Researcher: The target is a type II toxin-antitoxin system RelE/ParE family toxin from Weissella confusa: MPGEYEVNITNAFQNDLDEIHEYLSSNFSEEVTQRVMARLIADIERLETSPRLGIPLRNFHPELNTNAMRIVSEKHIIIYEIDEHCFVIDLLRLIRGERNYIQELFSK

The starting binder is a nanobody, numbered sequentially along its chain: QVQLVESGGGLVQPGRSLRLSCAASGYTSSGFFEAWYRQAPGKQRELVASIFRSGFTVYADSVKGRFTISRDNGKNTVYLQMNSLKPEDTAVYYCNVLRSRYWGQGTQVTVSS

The predicted pose of the binder on its target:
């Protein structure tokens, strides 16, 4: 379909996803864990058709030299970047919303 | 390029079972996120089941307890076991990974008396 982007799940994002799943399953019911993980999938899928649904990180942190975007999904922050050349969305990080993600994002 | 080929669909009576297979090629078998979707006539494609690298699975409420997604590490193949089929499960079933915007032809599942 014209204009549709392909999602690239980076190794860092996949590792974050594994960590979030482990956290949820250890601290919450299976029902809550399934609901949160299902919402994460749904929001990632929305980016394929609406890549600019998120907000540029520079809107929150104008001192950063980045084109990364963020979207909130079930109290988690999805950090992604749009590659206009390849029509790809790179999923970069998945972070719990209460953490200081700026240092985690740019320390790597 | 990622290529996805679905198989195992058919016409069955309510209460019966089917097992769908999805053969994938063109990507590394690093355990990326795989899923089954379905699309009934006149409706949007919906997520049915997914399996994460960790082995965790997520199901749509309408199929929970009846459908099981699984993955074969050595065959690069994802399965959907569908038990206790109902007429409302009638749809074309597709598999996909989140890295791919391309969809195969799917496999038709029809549940009817």
């Amino acid at each position: 379909m014209p204009g549709e982007y392909e999602v690239n799940i980076t190794n860092a994002f996949q590792n974050d996803l594994d960590e979030i799943h482990e956290y949820l399953s250890s601290n919450f019911s299976e029902e809550v864990t399934q609901r949160v993980m299902a919402r994460l999938i749904a929001d990632i899928e929305r980016l394929e058709t609406s890549p600019r649904l998120g907000i540029p990180l520079r809107n929150f942190h104008p001192e950063l030299n980045t084109n990364a975007m963020r979207i909130v999904s079930e109290k988690h922050i999805i950090i992604y970047e749009i590659d206009e050349h390849c029509f790809v969305i790179d999923l970069l990080r998945l972070i719990r919303g209460e953490r200081n993600y700026i240092q985690e994002l740019f320390s790597k | 390029q990622v290529q996805l080929v679905e198989s195992g669909g058919g016409l069955v009576q309510p209460g019966r079972s089917l097992r769908l297979s999805c053969a994938a090629s063109g990507y590394t078998s690093s355990g990326f996120f795989e899923a089954w979707y379905r699309q009934a006539p006149g409706k949007q494609r919906e997520l049915v089941a997914s399996i994460f690298r960790s082995g965790f699975t997520v199901y749509a409420d309408s199929v929970k307890g009846r459908f099981t997604i699984s993955r074969d590490n050595g065959k690069n193949t994802v399965y959907l076991q569908m038990n206790s089929l109902k007429p409302e499960d009638t749809a074309v079933y597709y598999c996909n990974v989140l890295r791919s915007r391309y969809w195969g032809q799917g496999t038709q599942v029809t549940v009817s008396s």

Where does it sit?

Modeller: It covers a helical face of the target, including Leu17, His21, Met37 and Ile41, and an adjacent strand carrying Val7 and Ile9. CDR2 lies on the helices, while CDR1 and CDR3 reach the strand. All structures and effects here come from computation, not experiment.

Researcher: What does G31I/F32H/R101M do? In CDR1, Gly31 grazes target Gln14 and Phe32 packs on Ile9. In CDR3, Arg101 lies against target Glu6 and hydrogen-bonds to the Glu4 backbone.

Modeller: Predicted affinity falls, and no reliable pose emerges. Methionine cannot reproduce arginine's side-chain hydrogen bonding, but any of the three substitutions could be responsible.

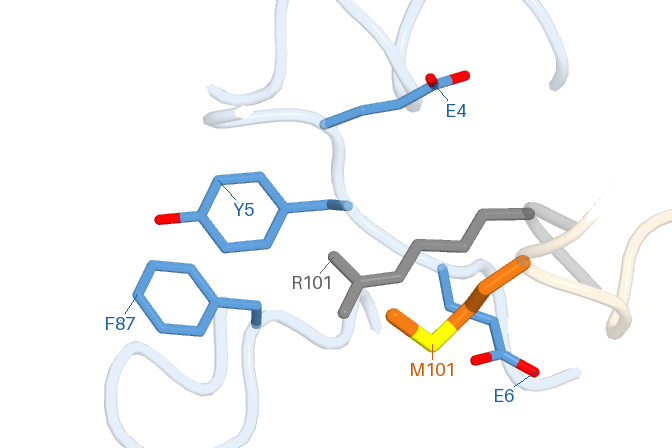
R101M near target Glu4, Glu6 and Phe87, with the mutant overlaid on the parent's pose; close-ups show old side chains in gray, new ones in orange and target residues in blue. The close-ups each come from a single predicted structure, whose polar contacts are dashed; the text goes by what most predictions agree on, which may be fewer bonds.

Researcher: And F32Y/R101P, at two of the same positions?

Modeller: It is inferior by the score, with an uncertain placement. Tyrosine adds a hydroxyl near the target's nonpolar Ile9, while proline removes a charge and constrains the backbone. Their effects cannot be separated.

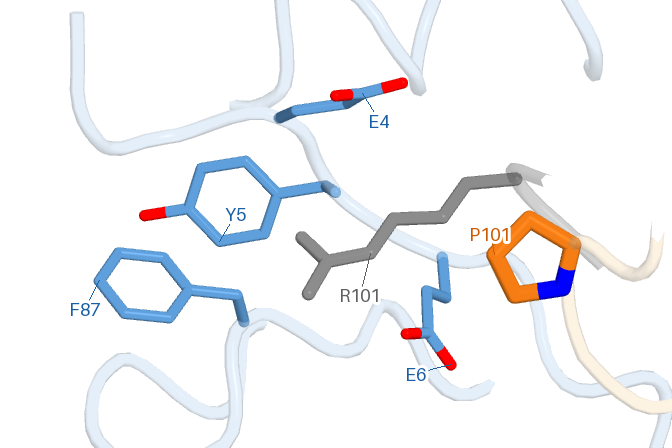
R101P beside target Glu4, Tyr5, Glu6 and Phe87.

Researcher: CDR2's Phe52 packs on target Leu17, Met37 and Ile41. What about F52L?

Modeller: That is predicted to diminish binding, and the pose becomes unreliable. Leucine is still hydrophobic, so the patch probably needs the ring's size and shape. The starting design remains the parent.

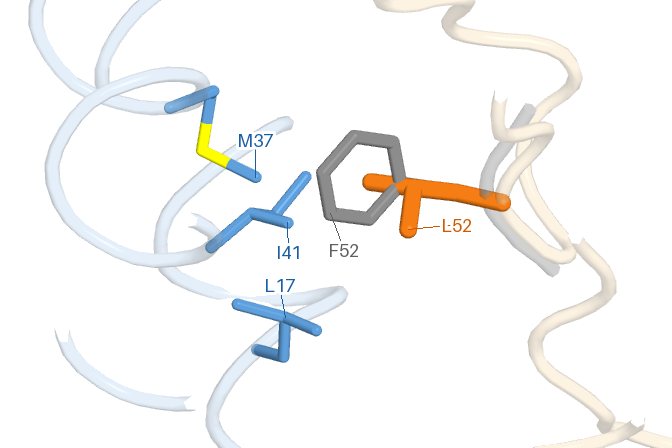
F52L with target Leu17, Met37 and Ile41.

Researcher: How does S54N/R99A fare? Ser54 in CDR2 hydrogen-bonds to target His21, and Arg99 in CDR3 pairs its backbone with that of target Val7.

Modeller: Predicted affinity rises, making this the parent. Asn54 keeps the His21 bond and adds packing on target Asp18, Ala99 rests against Val7, and binder Thr57 gains a backbone hydrogen bond to target Gln34. Asparagine's extra reach or alanine's compactness may help, but neither is tested alone.

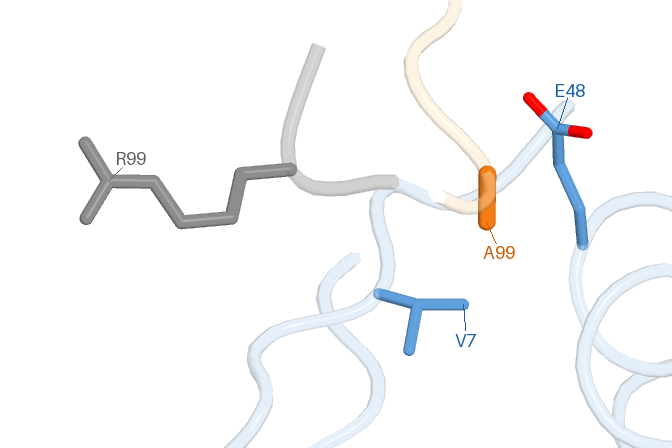
R99A near target Val7 and Glu48, with the earlier binder overlaid on the mutant's pose.

Researcher: What about F56L? That CDR2 phenylalanine touches target His21, Thr33, Gln34 and Met37.

Modeller: Predicted affinity falls sharply, with no dependable pose. A broad ring can span those four residues, whereas leucine probably leaves gaps.

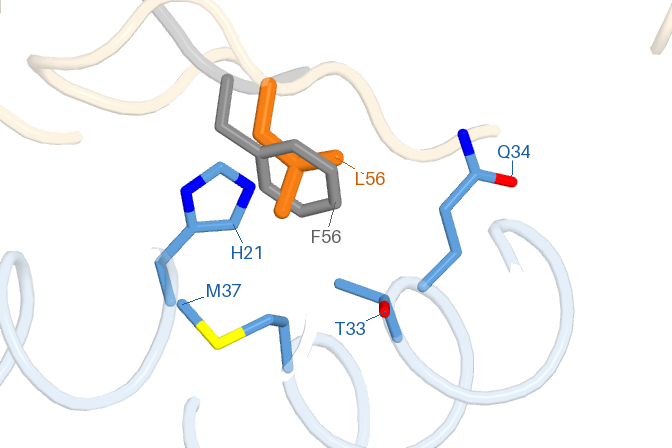
F56L among target His21, Thr33, Gln34 and Met37.

Researcher: Nearby, Val58 packs on target Ala38 and Ile41. What does V58L do?

Modeller: It is superior by the score and is carried forward. Leu58 contacts target Gln34, Met37 and Ala38, and binder Leu98 picks up Ile41, though Thr57 loses its hydrogen bond. The extra carbon and different branching probably fit this helix better.

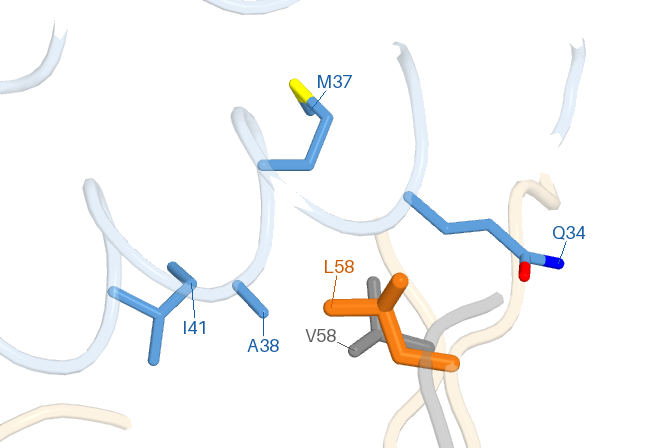
V58L against target Gln34, Met37, Ala38 and Ile41.

Researcher: Consider F56L/L98Y/R101P. Phe56 has its four partners, and CDR3's Leu98 packs on target Ile9, Ile41, Ile44 and Glu45. Arg101 contacts target Glu4 and, through a backbone hydrogen bond, Glu48.

Modeller: The combination is predicted to diminish binding greatly, and its position on the target is unresolved. F56L is already costly alone, so this says little about the other two.

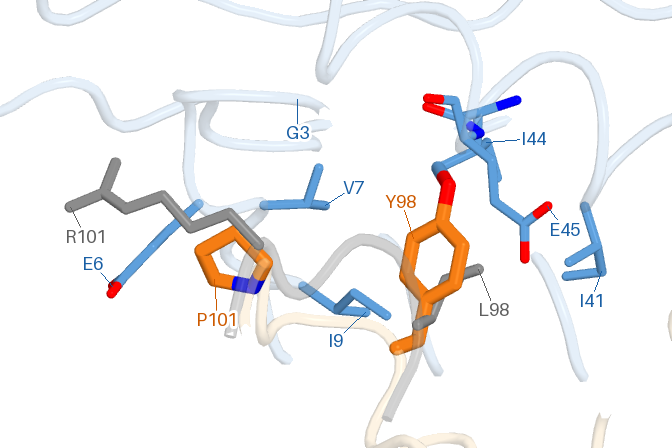
L98Y/R101P with target residues including Glu6, Ile9, Ile41 and Glu45.

Researcher: And F32Y/F33D/T57A? In CDR1, Phe32 now lies on target Ile9, Gln14 and Leu17, and Phe33 on Ile41. CDR2's Thr57 only brushes Gln34.

Modeller: This mutant is inferior by the score. Tyr32 has no stable contact, Asp33 hydrogen-bonds to target Gln14, and Ala57 makes a backbone bond to Gln34. Binder Leu98 loses Ile44 and Glu45. The new polar bonds probably cannot repay the lost packing.

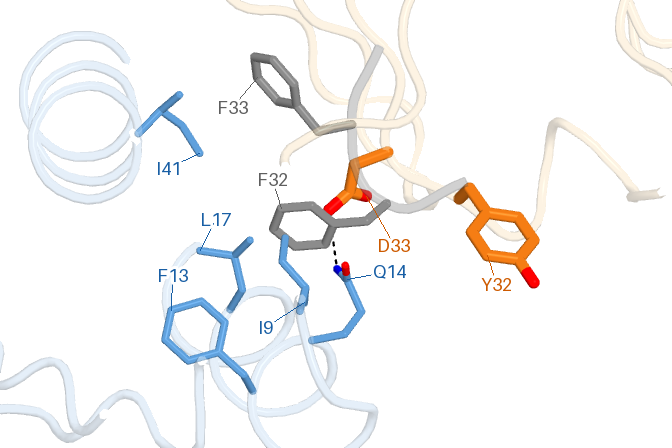
F32Y/F33D near target Ile9, Gln14, Leu17 and Ile41.

Researcher: What does L58F/L98Y give? Leu58 covers target Gln34, Met37 and Ala38, and Leu98 lies on the three isoleucines and Glu45.

Modeller: A steep fall in predicted affinity, without a trustworthy pose. Either ring might crowd its site, or the tyrosine hydroxyl might be poorly accommodated.

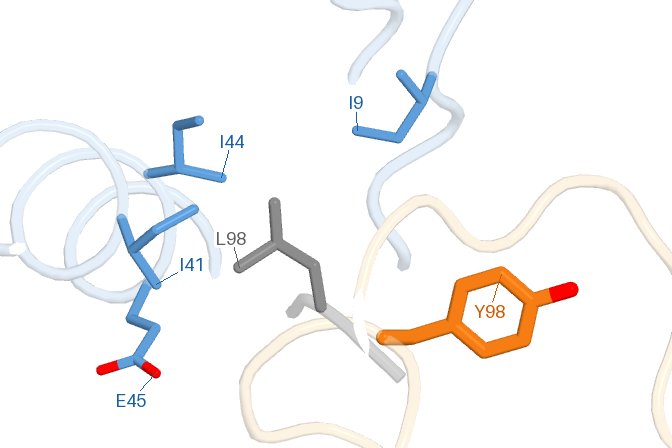
L98Y beside target Ile9, Ile41, Ile44 and Glu45.

Researcher: How about F56D/L98V, replacing the ring beside target His21 and Met37 and the leucine on the isoleucines?

Modeller: It is far inferior by the score, and the model cannot place it with confidence. Aspartate puts a charge where a ring packs, and valine shortens the reach of position 98. Both plausibly cost nonpolar contact.

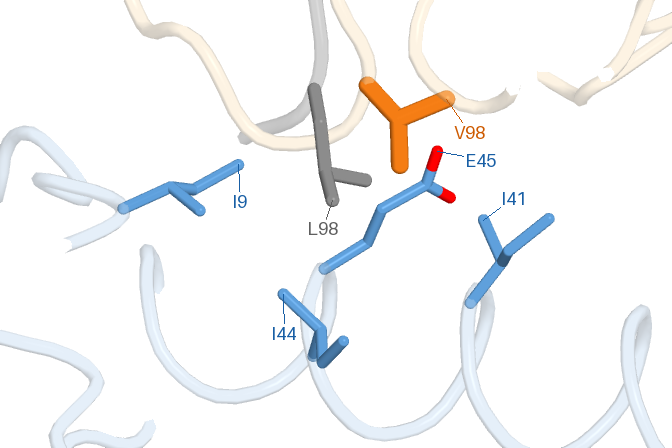
L98V with target Ile9, Ile41, Ile44 and Glu45.

Researcher: Take R53Y/L98R. CDR2's Arg53 hydrogen-bonds to target Gln14 and Asn15 and forms a salt bridge with Asp18. Leu98 has the same four partners.

Modeller: Predicted affinity falls a long way. Tyr53 packs on and hydrogen-bonds to Gln14 and Asp18, but the salt bridge and Asn15 bond disappear. Arg98 merely skims target Val7, which binder Ala99 stops packing on, although Thr57 regains its bond. Losing both a charge pair and a hydrophobic anchor likely explains it.

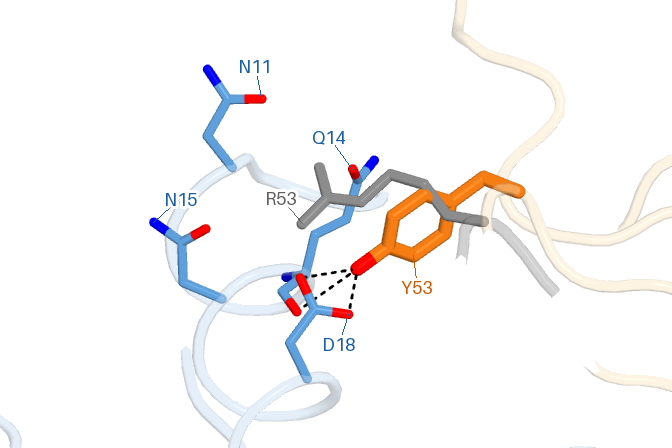
R53Y facing target Asn11, Gln14, Asn15 and Asp18.

Researcher: And L58F/Y102R? Leu58 sits on its three helix residues, while CDR3's Tyr102 hardly reaches target Glu6.

Modeller: That pair is predicted to diminish binding markedly. Phe58 retains only target Ala38, Arg102 finds no lasting partner, and Thr57's recovered bond does not compensate. The ring probably fits less well than leucine, though it is never tested alone.

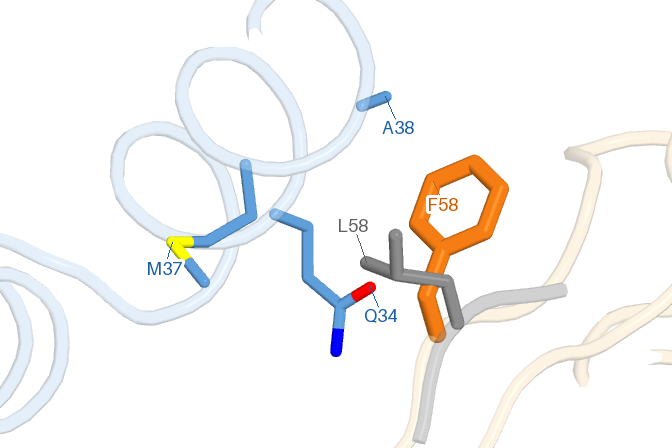
L58F against target Gln34, Met37 and Ala38.

Researcher: What happens with F32E/F33I/L98F? Phe32 touches target Ile9, Gln14 and Leu17, Phe33 touches Ile41, and Leu98 spans Ile9, Ile41, Ile44 and Glu45.

Modeller: It is predicted to boost binding and becomes the parent. Glu32 makes no steady contact, Ile33 takes up Ile9, and Phe98 covers Ile41, Ile44 and Glu45. Binder Ala99 gains target Glu48, while framework Tyr37 loses its hydrogen bond to Glu45. Positions 33 and 98 may divide the hydrophobic surface better, but no single substitution can take the credit.

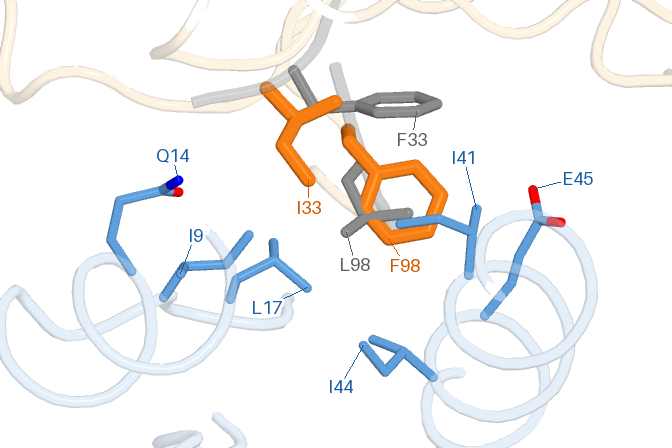
L98F/F33I near target Ile9, Leu17, Ile41, Ile44 and Glu45.

Researcher: What about E32Q/E34L/A99K? Neither CDR1 glutamate holds a target contact. Ala99 pairs with the backbone of target Val7 and packs on Val7 and Glu48.

Modeller: Predicted affinity falls. Gln32 grazes target Gln14, and Leu34 has no steady partner. Lys99 packs on Val7 and Glu45 and forms a salt bridge with Glu48, and binder Arg101 gains one with Glu6. However, the backbone pairing with Val7 is gone, which may outweigh those gains.

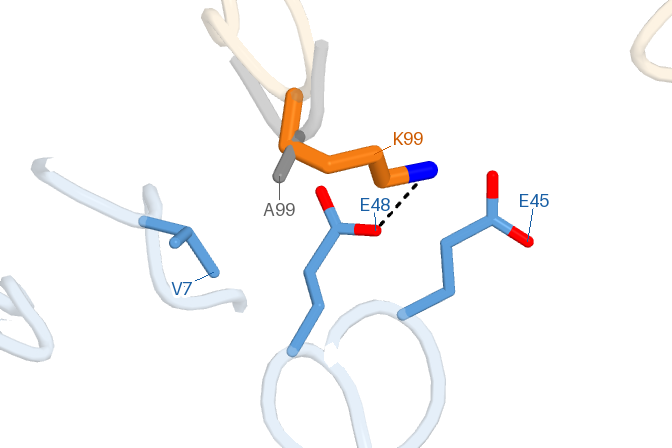
A99K beside target Val7, Glu45 and Glu48.

Researcher: And N54T/A99K/R101P? Asn54 bonds to target His21, and Ala99 lies along Val7. Arg101 now packs on target Glu6 and Phe87 and hydrogen-bonds to the Cys86 and Phe87 backbone.

Modeller: This mutant is much inferior by the score. Thr54 keeps the His21 bond and touches Asp18. Lys99 again bridges to Glu48 but leaves Val7, and Pro101 retains only Glu6. Binder Ile33, Arg53 and Phe98 add some packing, while Arg53 loses a bond to target Asn11. The likeliest cost is CDR3's lost hydrogen bonding to the target backbone.

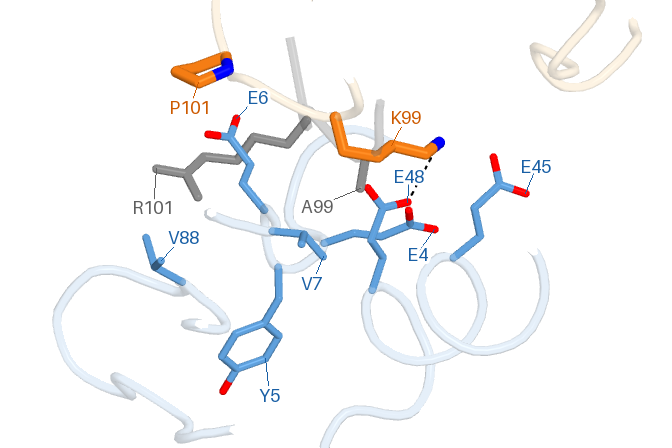
A99K/R101P with target residues including Glu6, Val7, Glu45 and Glu48.

Researcher: Phe98 rests on target Ile41, Ile44 and Glu45. What does F98Y do?

Modeller: The substitution is predicted to diminish binding. Tyr98 leaves all three and packs on target Ile9 instead. Only a hydroxyl is added, so its bulk or polarity probably displaces the ring from that largely nonpolar patch.

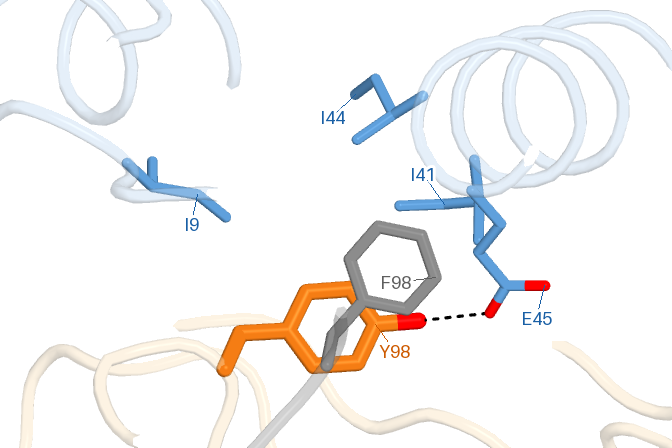
F98Y among target Ile9, Ile41, Ile44 and Glu45.

Researcher: Which design is best overall?

Modeller: The one carrying F32E/F33I/S54N/V58L/L98F/R99A, which is far superior to the start by the score and has a confidently predicted interface: QVQLVESGGGLVQPGRSLRLSCAASGYTSSGEIEAWYRQAPGKQRELVASIFRNGFTLYADSVKGRFTISRDNGKNTVYLQMNSLKPEDTAVYYCNVFASRYWGQGTQVTVSS

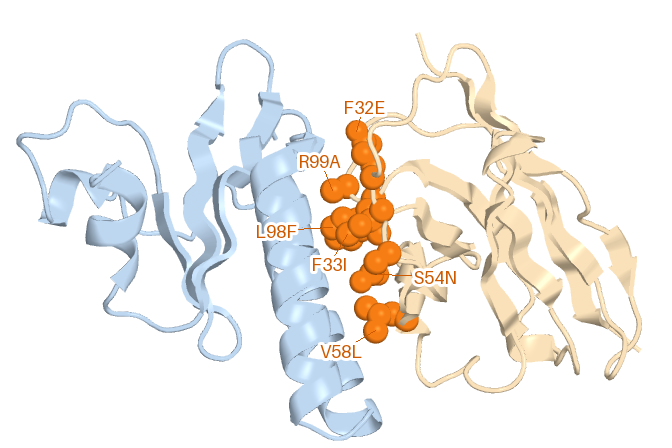
The whole final complex, with the target pale blue, the binder pale orange and side chains that differ from the start as orange spheres.

Researcher: What does this target want from a binder?

Modeller: The predictions favor well-fitted hydrophobic side chains at the center. Binder Phe52 and Phe56 flank target Met37, and leucine replaces neither well. Leucine suits position 58 better than valine. Phe98 covers target Ile41 and Ile44, with Ile33 on Ile9, and position 32 needs no steady contact.

At the rim, they favor binder Arg53 opposite target Asp18, a hydrogen-bonding residue at 54 for His21, a small Ala99 pairing with the Val7 backbone, and Arg101 reaching the backbone of Cys86 and Phe87. These preferences rest on combined substitutions, so they are less certain.

The predictions argue against shrinking the CDR2 rings or adding a hydroxyl at 98. More tentatively, they disfavor a ring at 58, charges at 33, 56 or 98, proline at 101, and trading backbone hydrogen bonds for surface salt bridges.